Scientist: The target is a type II toxin-antitoxin system VapC family toxin from Bacteroidota: MNYLLDTNILVGYVRDKQFSEKIRKDLNFPNADDLFGISVVSLGELRSLALRRKWGQPKKMDLKSLVEELIILDINSEDIIDKYAEIEAFSQNELAYKPLKTSARNMGKNDLWIAATASVTQAQLVTTDKDFDHLRDYYLDIYFIDVKNY

The starting nanobody, numbered sequentially along its chain, is: QVQLVESGGGSVQAGGSLRLSCAASGRNFKVYVVAWFRQAPGKERENVAVITPSGRPIYYAESVKGRFTISRDNAKNTVYLQMNSLKPEDTAVYYCAATKILSDYNRLVSAYDYWGQGTQVTVSS

Backbone model:
Amino acid sequence: MNYLLDTNILVGYVRDKQFSEKIRKDLNFPNADDLFGISVVSLGELRSLALRRKWGQPKKMDLKSLVEELIILDINSEDIIDKYAEIEAFSQNELAYKPLKTSARNMGKNDLWIAATASVTQAQLVTTDKDFDHLRDYYLDIYFIDVKNY
Amino acid sequence: QVQLVESGGGSVQAGGSLRLSCAASGRNFKVYVVAWFRQAPGKERENVAVITPSGRPIYYAESVKGRFTISRDNAKNTVYLQMNSLKPEDTAVYYCAATKILSDYNRLVSAYDYWGQGTQVTVSS
Repeated sequence: MNYLLDTNILVGYVRDKQFSEKIRKDLNFPNADDLFGISVVSLGELRSLALRRKWGQPKKMDLKSLVEELIILDINSEDIIDKYAEIEAFSQNELAYKPLKTSARNMGKNDLWIAATASVTQAQLVTTDKDFDHLRDYYLDIYFIDVKNY
Repeated sequence: QVQLVESGGGSVQAGGSLRLSCAASGRNFKVYVVAWFRQAPGKERENVAVITPSGRPIYYAESVKGRFTISRDNAKNTVYLQMNSLKPEDTAVYYCAATKILSDYNRLVSAYDYWGQGTQVTVSS
């Protein structure tokens, strides 16, 4: 699997035509030999958002069509569970053999699952969020999408 | 929304070969994990092999290792099971199955959302 998309990429894709056009162009999504995936936790977050924001049928169909292009990665894997624990300990600066250079961080739990999944699968994490940056060069290969240029 | 149709089954003498095909219709088959299962009369359905969307085999049953090869051609929306050195114990109905979820549970029947109708393989002494 080549790319793991974080939740905010999928939200932007469904909400913003210019953003979805940039994703299609920049990543050659979805027509490529590259494989795109999401974590099951992102799917849960997206479905929650659709309910809470009372999305109409066109936006629900857009989400369904988008998810049809993606492989879904479960988190119930010993490798992903172990990586979650390691990334959390590292982020809190509680991993003695691998000290964090910046202040300790308390990452969101779903972000920890997404990071662990990307690390284990060796996928580039596609994200609009700098909250993963401390993991660059240690756990993640990050493809950053700058939303300020849309 | 994937429909699966198996083909290539039949009767063969022990030591022979068969190639099973699992043809898919529907959208985006390339993002599915695909498995072959088999069921002999009076036995539970067992996993034979699993292949990832990228075409990487991730499981073979111990009883078929070195004899069976799972592969896929995403341009043709087809997954194959090449069965060599067939034994009478390989006699079963063979099913292909697909799911979008890649997990450690892809060896289990319960992991799969879509199933074909099956194709009979009979290996005689």

Colleague: Every structure and binding outcome here comes from computational prediction rather than measurement.

Scientist: What is I101M/L102Q, in the binder's CDR3, likely to do to binding?

Colleague: It is predicted to enhance it greatly, so this becomes the working design. I101 rests against target I72, while the longer, flexible methionine also reaches V40 and D74. Q102 gives up leucine's contacts with target I71 and L73 but keeps the backbone hydrogen bonds to I72 and D74. Binder K100 loses its backbone bond to I72. Methionine's wider reach may explain the gain, but the two edits can't be credited separately.

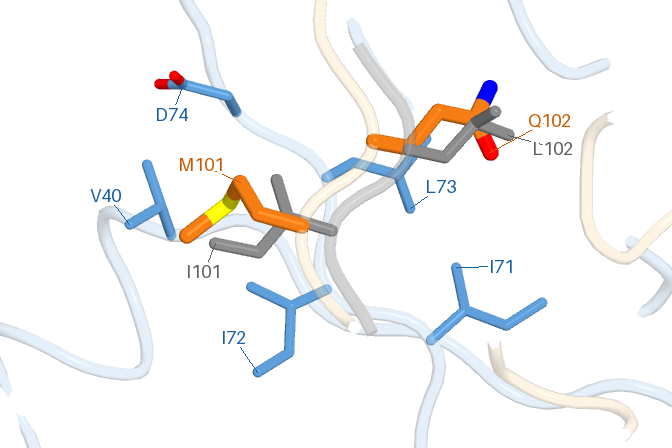
I101M/L102Q beside target V40 and I71 to D74, with old side chains in gray, new ones in orange and target residues in blue. Each close-up shows one of several predicted models, with close polar atoms joined by dashes; the text follows the consensus of the predictions, so the two can differ.

Scientist: Where does K100M, next door, stand relative to the working design?

Colleague: Far behind in predicted binding. The binder's lysine lies against target I72 and hydrogen-bonds to the backbone of V67 and L70, where a helix ends. Methionine has a similar length but no amino group to donate to those carbonyls, and the mutant finds no reliable placement on the target.

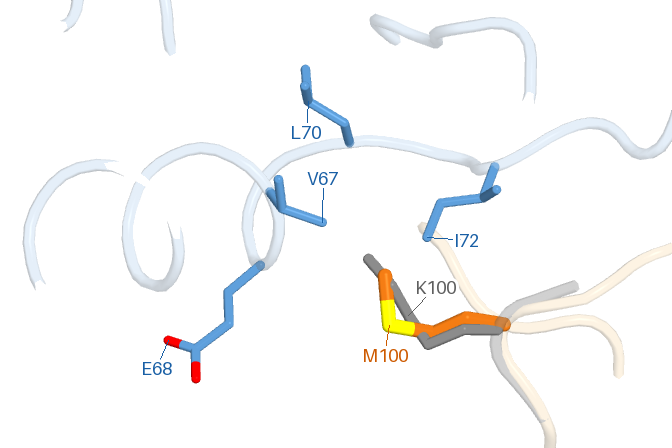
K100M laid onto the earlier design's pose, with target V67, E68, L70 and I72.

Scientist: Does R27F, in CDR1, compromise binding?

Colleague: No, it is a predicted improvement and joins the working design. The arginine forms a salt bridge with target E68 in the starting complex, but only grazes it after the CDR3 edits, so there seems little to lose. Phenylalanine makes no consistent contact with the target, which leaves the gain unexplained by the contacts.

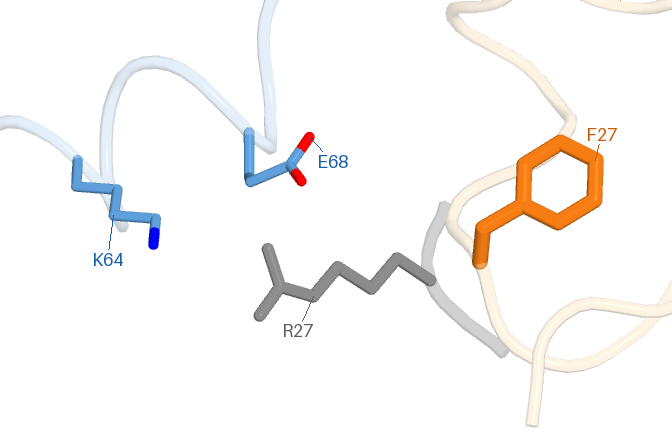
R27F with target K64 and E68.

Scientist: Say whether K100S hurts or helps.

Colleague: It hurts in the prediction. Serine can hydrogen-bond, but it is probably too short to reach the backbone of target V67 and L70, and it only brushes I72. Nearby contacts go too: binder M101 leaves target V40, and binder D104 loses a backbone hydrogen bond to target N76.

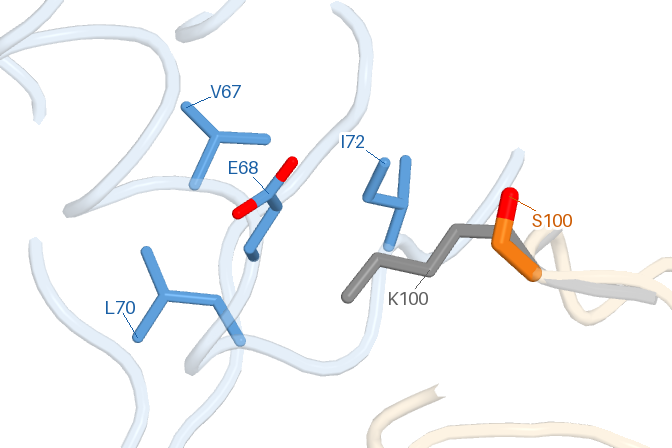
K100S with target V67, E68, L70 and I72.

Scientist: What would a larger side chain there, K100F, do?

Colleague: It would likely diminish binding sharply. The ring still lies against target I72, but the hydrogen bonds to V67 and L70 are gone. Taken with methionine and serine, this suggests that the position needs both reach and a hydrogen-bond donor at the tip.

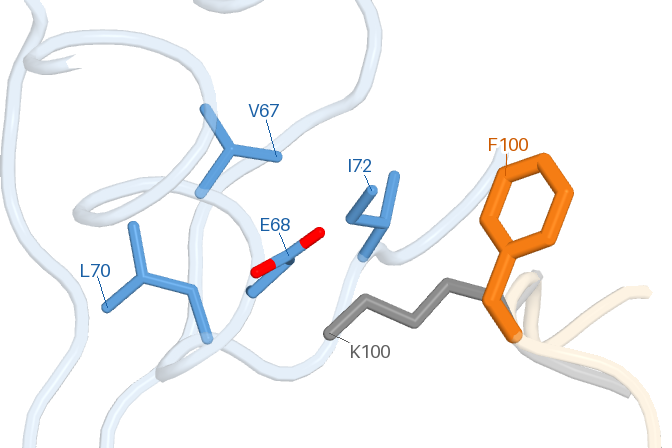
F100 in place of K100, near target V67, E68, L70 and I72.

Scientist: How does Y105W, further along CDR3, compare with the working design?

Colleague: It is predicted to fall far behind. The tyrosine both touches target N76 and hydrogen-bonds to it. Tryptophan keeps the touch without the bond, and binder D104 also loses its backbone bond to N76. The larger ring may disturb the polar pairing along this target loop.

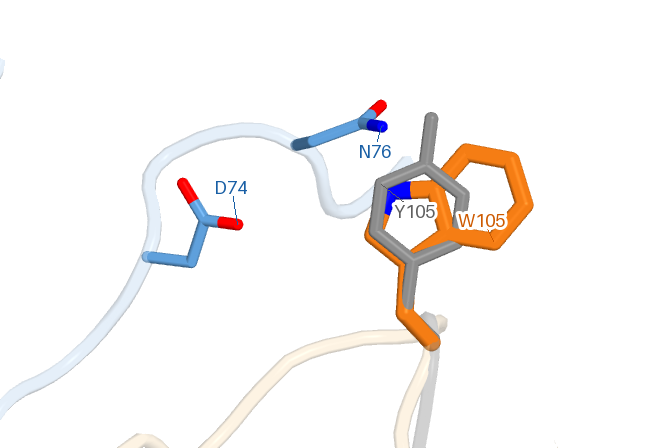
Y105W with target D74 and N76.

Scientist: Back in CDR1, does N28F compromise binding?

Colleague: Yes, severely, according to the model. The binder's asparagine hydrogen-bonds to target E69 and to the backbone of E68. Phenylalanine merely leans on E69. A nonpolar ring can't replace the amide's bonds, which probably makes it a poor partner for this acidic helix end.

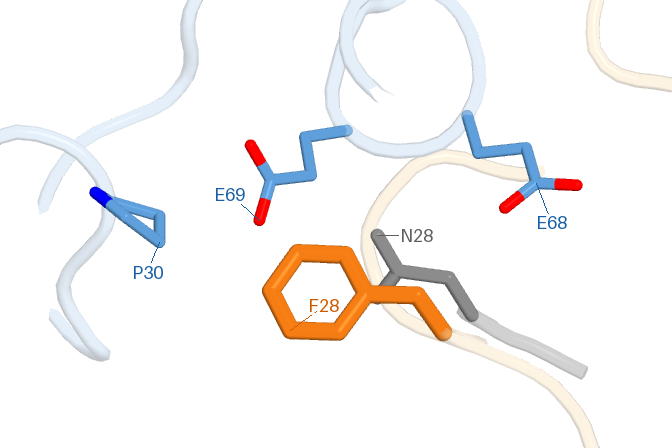
N28F with target P30, E68 and E69.

Scientist: Does Q102R help or hurt?

Colleague: It is expected to hurt a great deal. Binder Q102 pairs its backbone with target I72 and D74, along the edge of a strand. With arginine, the model can't settle on a binding pose. Arginine could make the same backbone bonds in principle, so its size or charge may be the obstacle.

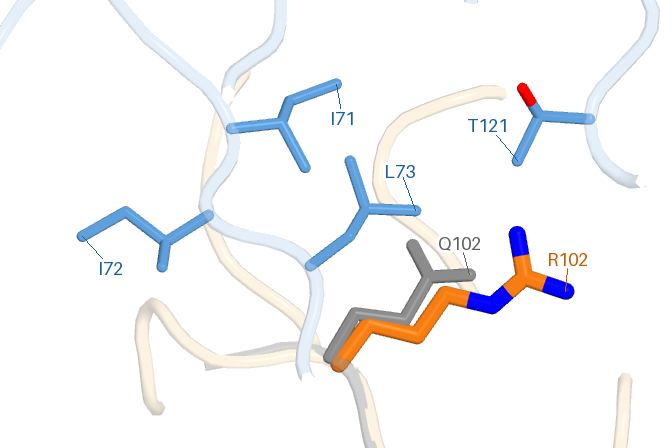
Q102R with target I71, I72, L73 and T121.

Scientist: And what is Q102K likely to do?

Colleague: It likely diminishes binding heavily too, again with no dependable pose in which to trace the bonds to target I72 and D74. Leucine and glutamine both support that pairing, so I infer that a long, positively charged side chain is unwelcome beside the target's hydrophobic I71 and L73.

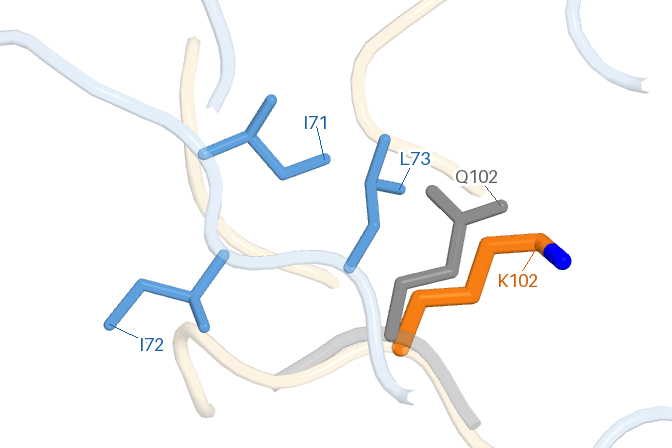
Q102K with target I71, I72 and L73.

Scientist: Where does K100M stand now that the working design carries F27?

Colleague: Still far behind, by prediction. Lysine's hydrogen bonds to target V67 and L70 have no substitute in methionine, and the binder's placement is again uncertain. The CDR1 edit doesn't appear to ease the dependence on K100.

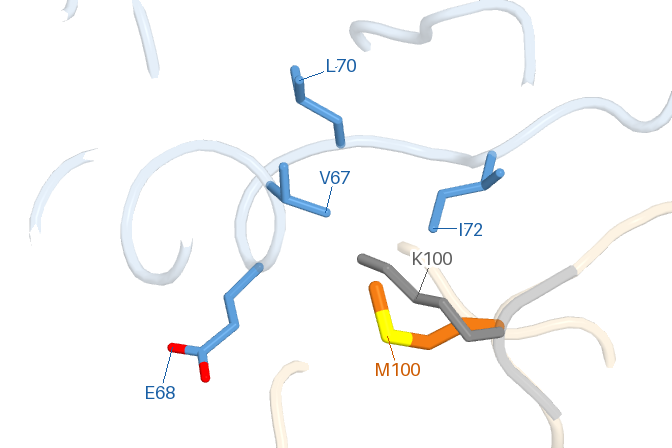
K100M in the F27 background, with target V67, E68, L70 and I72.

Scientist: Does S103A/Y105W, in CDR3, compromise binding?

Colleague: Yes, the computed binding is weaker. Alanine sits against target D74 as serine does. Tryptophan now hydrogen-bonds to D74 in place of tyrosine's contacts with N76, and binder D104 again loses its backbone bond to N76. The setback is smaller than with Y105W alone, so alanine may help accommodate the ring, though not enough to keep the pair.

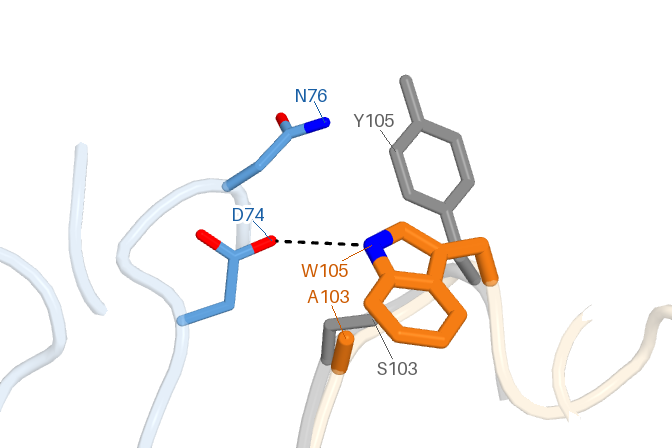
S103A/Y105W with target D74 and N76.

Scientist: Say whether P53L, in CDR2, hurts or helps.

Colleague: It hurts predicted binding badly. The proline nestles against target I71, whereas the leucine mutant has no trustworthy pose. Both residues are nonpolar, so proline's compact shape or its restraint on the loop may be what matters.

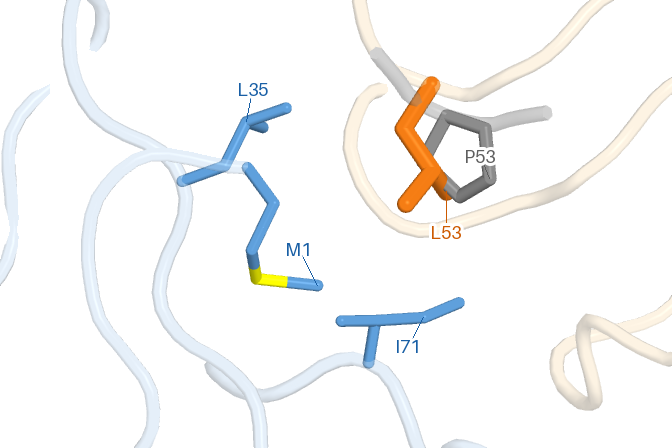
P53L with target M1, L35 and I71.

Scientist: What is Q102G/D104E likely to do to binding?

Colleague: Likely diminish it greatly. Binder Q102 makes backbone bonds to target I72 and D74, while D104 bonds to the backbone of N76 and touches S77. The mutant yields no convincing complex. Glycine may loosen the paired backbone, or glutamate may push its charge toward target E78, but neither edit is isolated.

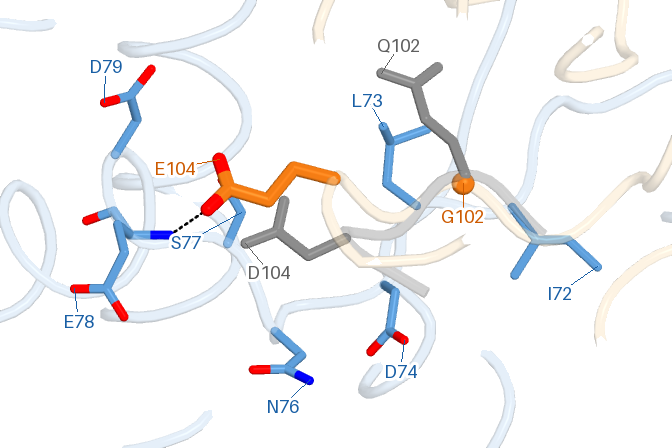
Q102G/D104E with target I72 to D74 and N76 to D79.

Scientist: Where does K30E/M101R, spanning CDR1 and CDR3, stand?

Colleague: Far behind the working design in the prediction. Binder K30 hydrogen-bonds to the backbone of target N31 and lies against L35, while M101 covers V40, I72 and D74. After the edits, the binding pose is unresolved. Glutamate lacks lysine's donor group, and arginine brings charge to a partly hydrophobic patch, so either could be responsible.

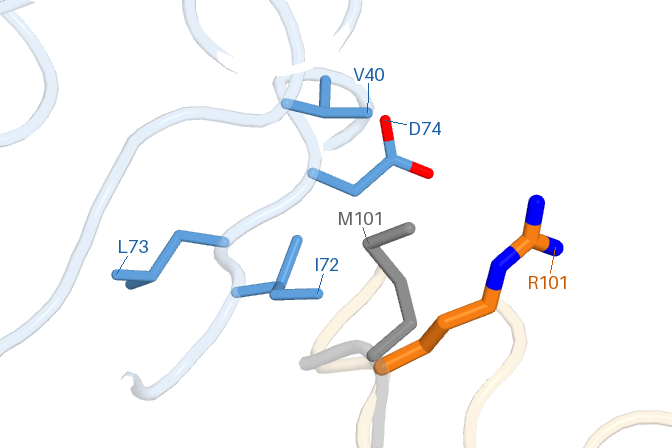
M101R laid onto the earlier design's pose, with target V40, I72, L73 and D74.

Scientist: Does S103N compromise binding?

Colleague: No, it is predicted to roughly match the working design, which keeps its serine. Asparagine preserves the contact with target D74 and adds a hydrogen bond to it. That brings no clear gain, perhaps because the bond only replaces ones made with water.

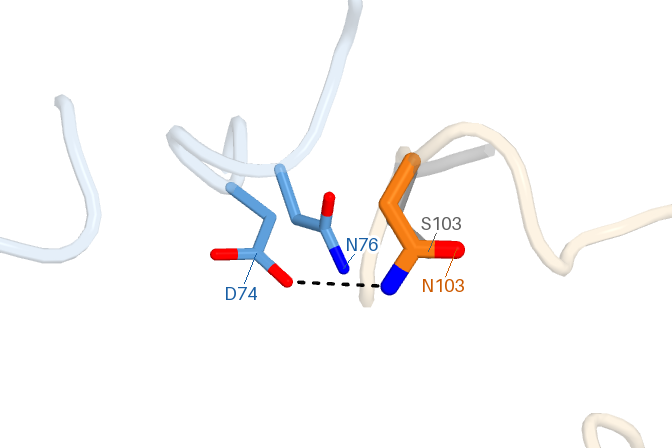
S103N with target D74 and N76.

Scientist: Would V31K/Y105N, again in CDR1 and CDR3, hurt or help?

Colleague: The model has it hurting greatly. The binder's valine sits against target L70 and I71, whereas lysine turns to E69, touching it and bonding to its backbone. N105 keeps a hydrogen bond to target N76 without tyrosine's packing. Elsewhere, binder K30 leaves target L35, Q102 picks up L73, and D104 comes near the like-charged E78. Losing valine's hydrophobic fit is a plausible cause, though the edits are confounded.

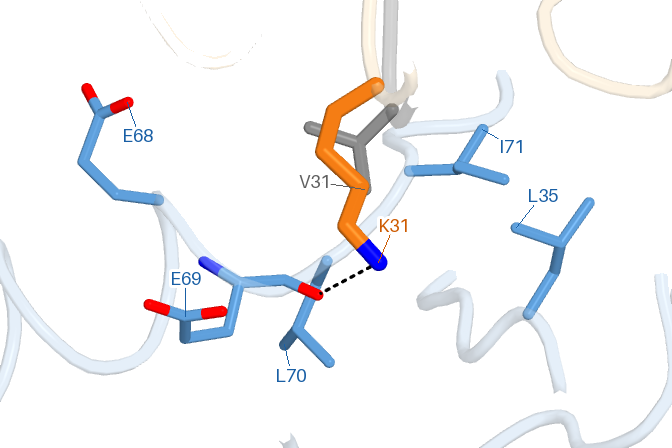
V31K with target L35 and E68 to I71.

Scientist: What is Y105S likely to do?

Colleague: Likely enhance binding, and it is carried into the working design. Serine keeps the hydrogen bond to target N76 and gives up the ring's packing, so aromatic bulk seems unnecessary here. Both tryptophan mutants lose that bond. The asparagine mutant keeps it, but its outcome is clouded by V31K. A small polar residue may simply fit this loop more easily.

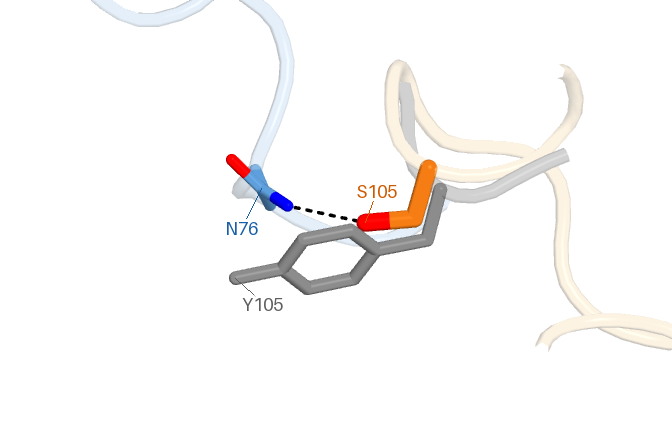
Y105S with target N76.

Scientist: Where does S103E stand relative to that design?

Colleague: Far behind in modelled binding. Glutamate still touches target D74, but puts one negative charge beside another. Binder D104 loses its packing against target N76 and its bond to the backbone of E78, and binder S105 loses its bond to N76. Since neutral asparagine is tolerated at 103, repulsion is the likely cause.

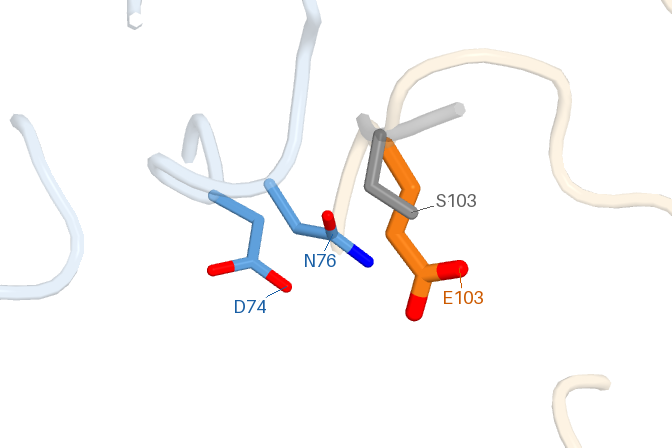
S103E with target D74 and N76.

Scientist: Which design comes out best overall?

Colleague: The one with R27F/I101M/L102Q/Y105S. It has a confidently modelled interface and far better predicted binding than the start: QVQLVESGGGSVQAGGSLRLSCAASGFNFKVYVVAWFRQAPGKERENVAVITPSGRPIYYAESVKGRFTISRDNAKNTVYLQMNSLKPEDTAVYYCAATKMQSDSNRLVSAYDYWGQGTQVTVSS

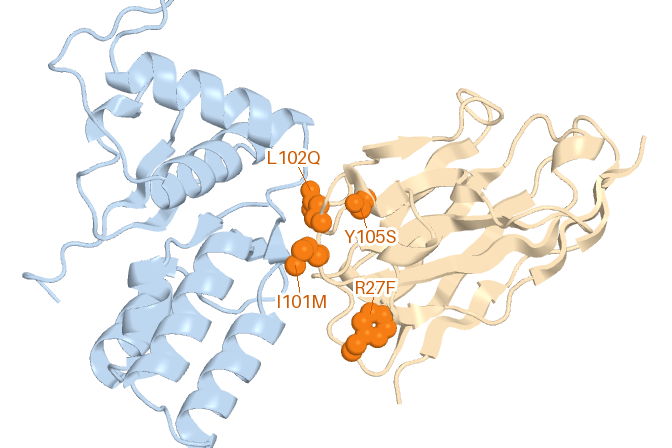
The whole final complex, with the target in pale blue, the binder in pale orange and the side chains that differ from the start as orange spheres.

Scientist: So what does this target want from a binder?

Colleague: The predictions favor a CDR3 that runs along the target's I71 to L73 strand and the loop beyond it. Binder position 100 wants lysine's long reach and donor tip for the backbone of target V67 and L70. Methionine at 101, covering V40, I72 and D74, does well together with glutamine at 102, whose backbone pairs with I72 and D74. Position 103 suits a small neutral residue beside D74. D104 holds the loop from N76 to E78 despite the nearby like charge, and 105 favors a small hydrogen-bonding partner for N76.

Outside CDR3, the favored design keeps the polar N28 at the target's helix end, K30 by target N31 and L35, and the compact, nonpolar V31 and P53 against target I71, although K30 and V31 are only changed alongside other edits. Position 27 does better as phenylalanine and needs no salt bridge.

The predictions argue against replacing K100, putting a positive charge at 102 or a negative one at 103, and introducing phenylalanine at 28, leucine at 53 or tryptophan at 105.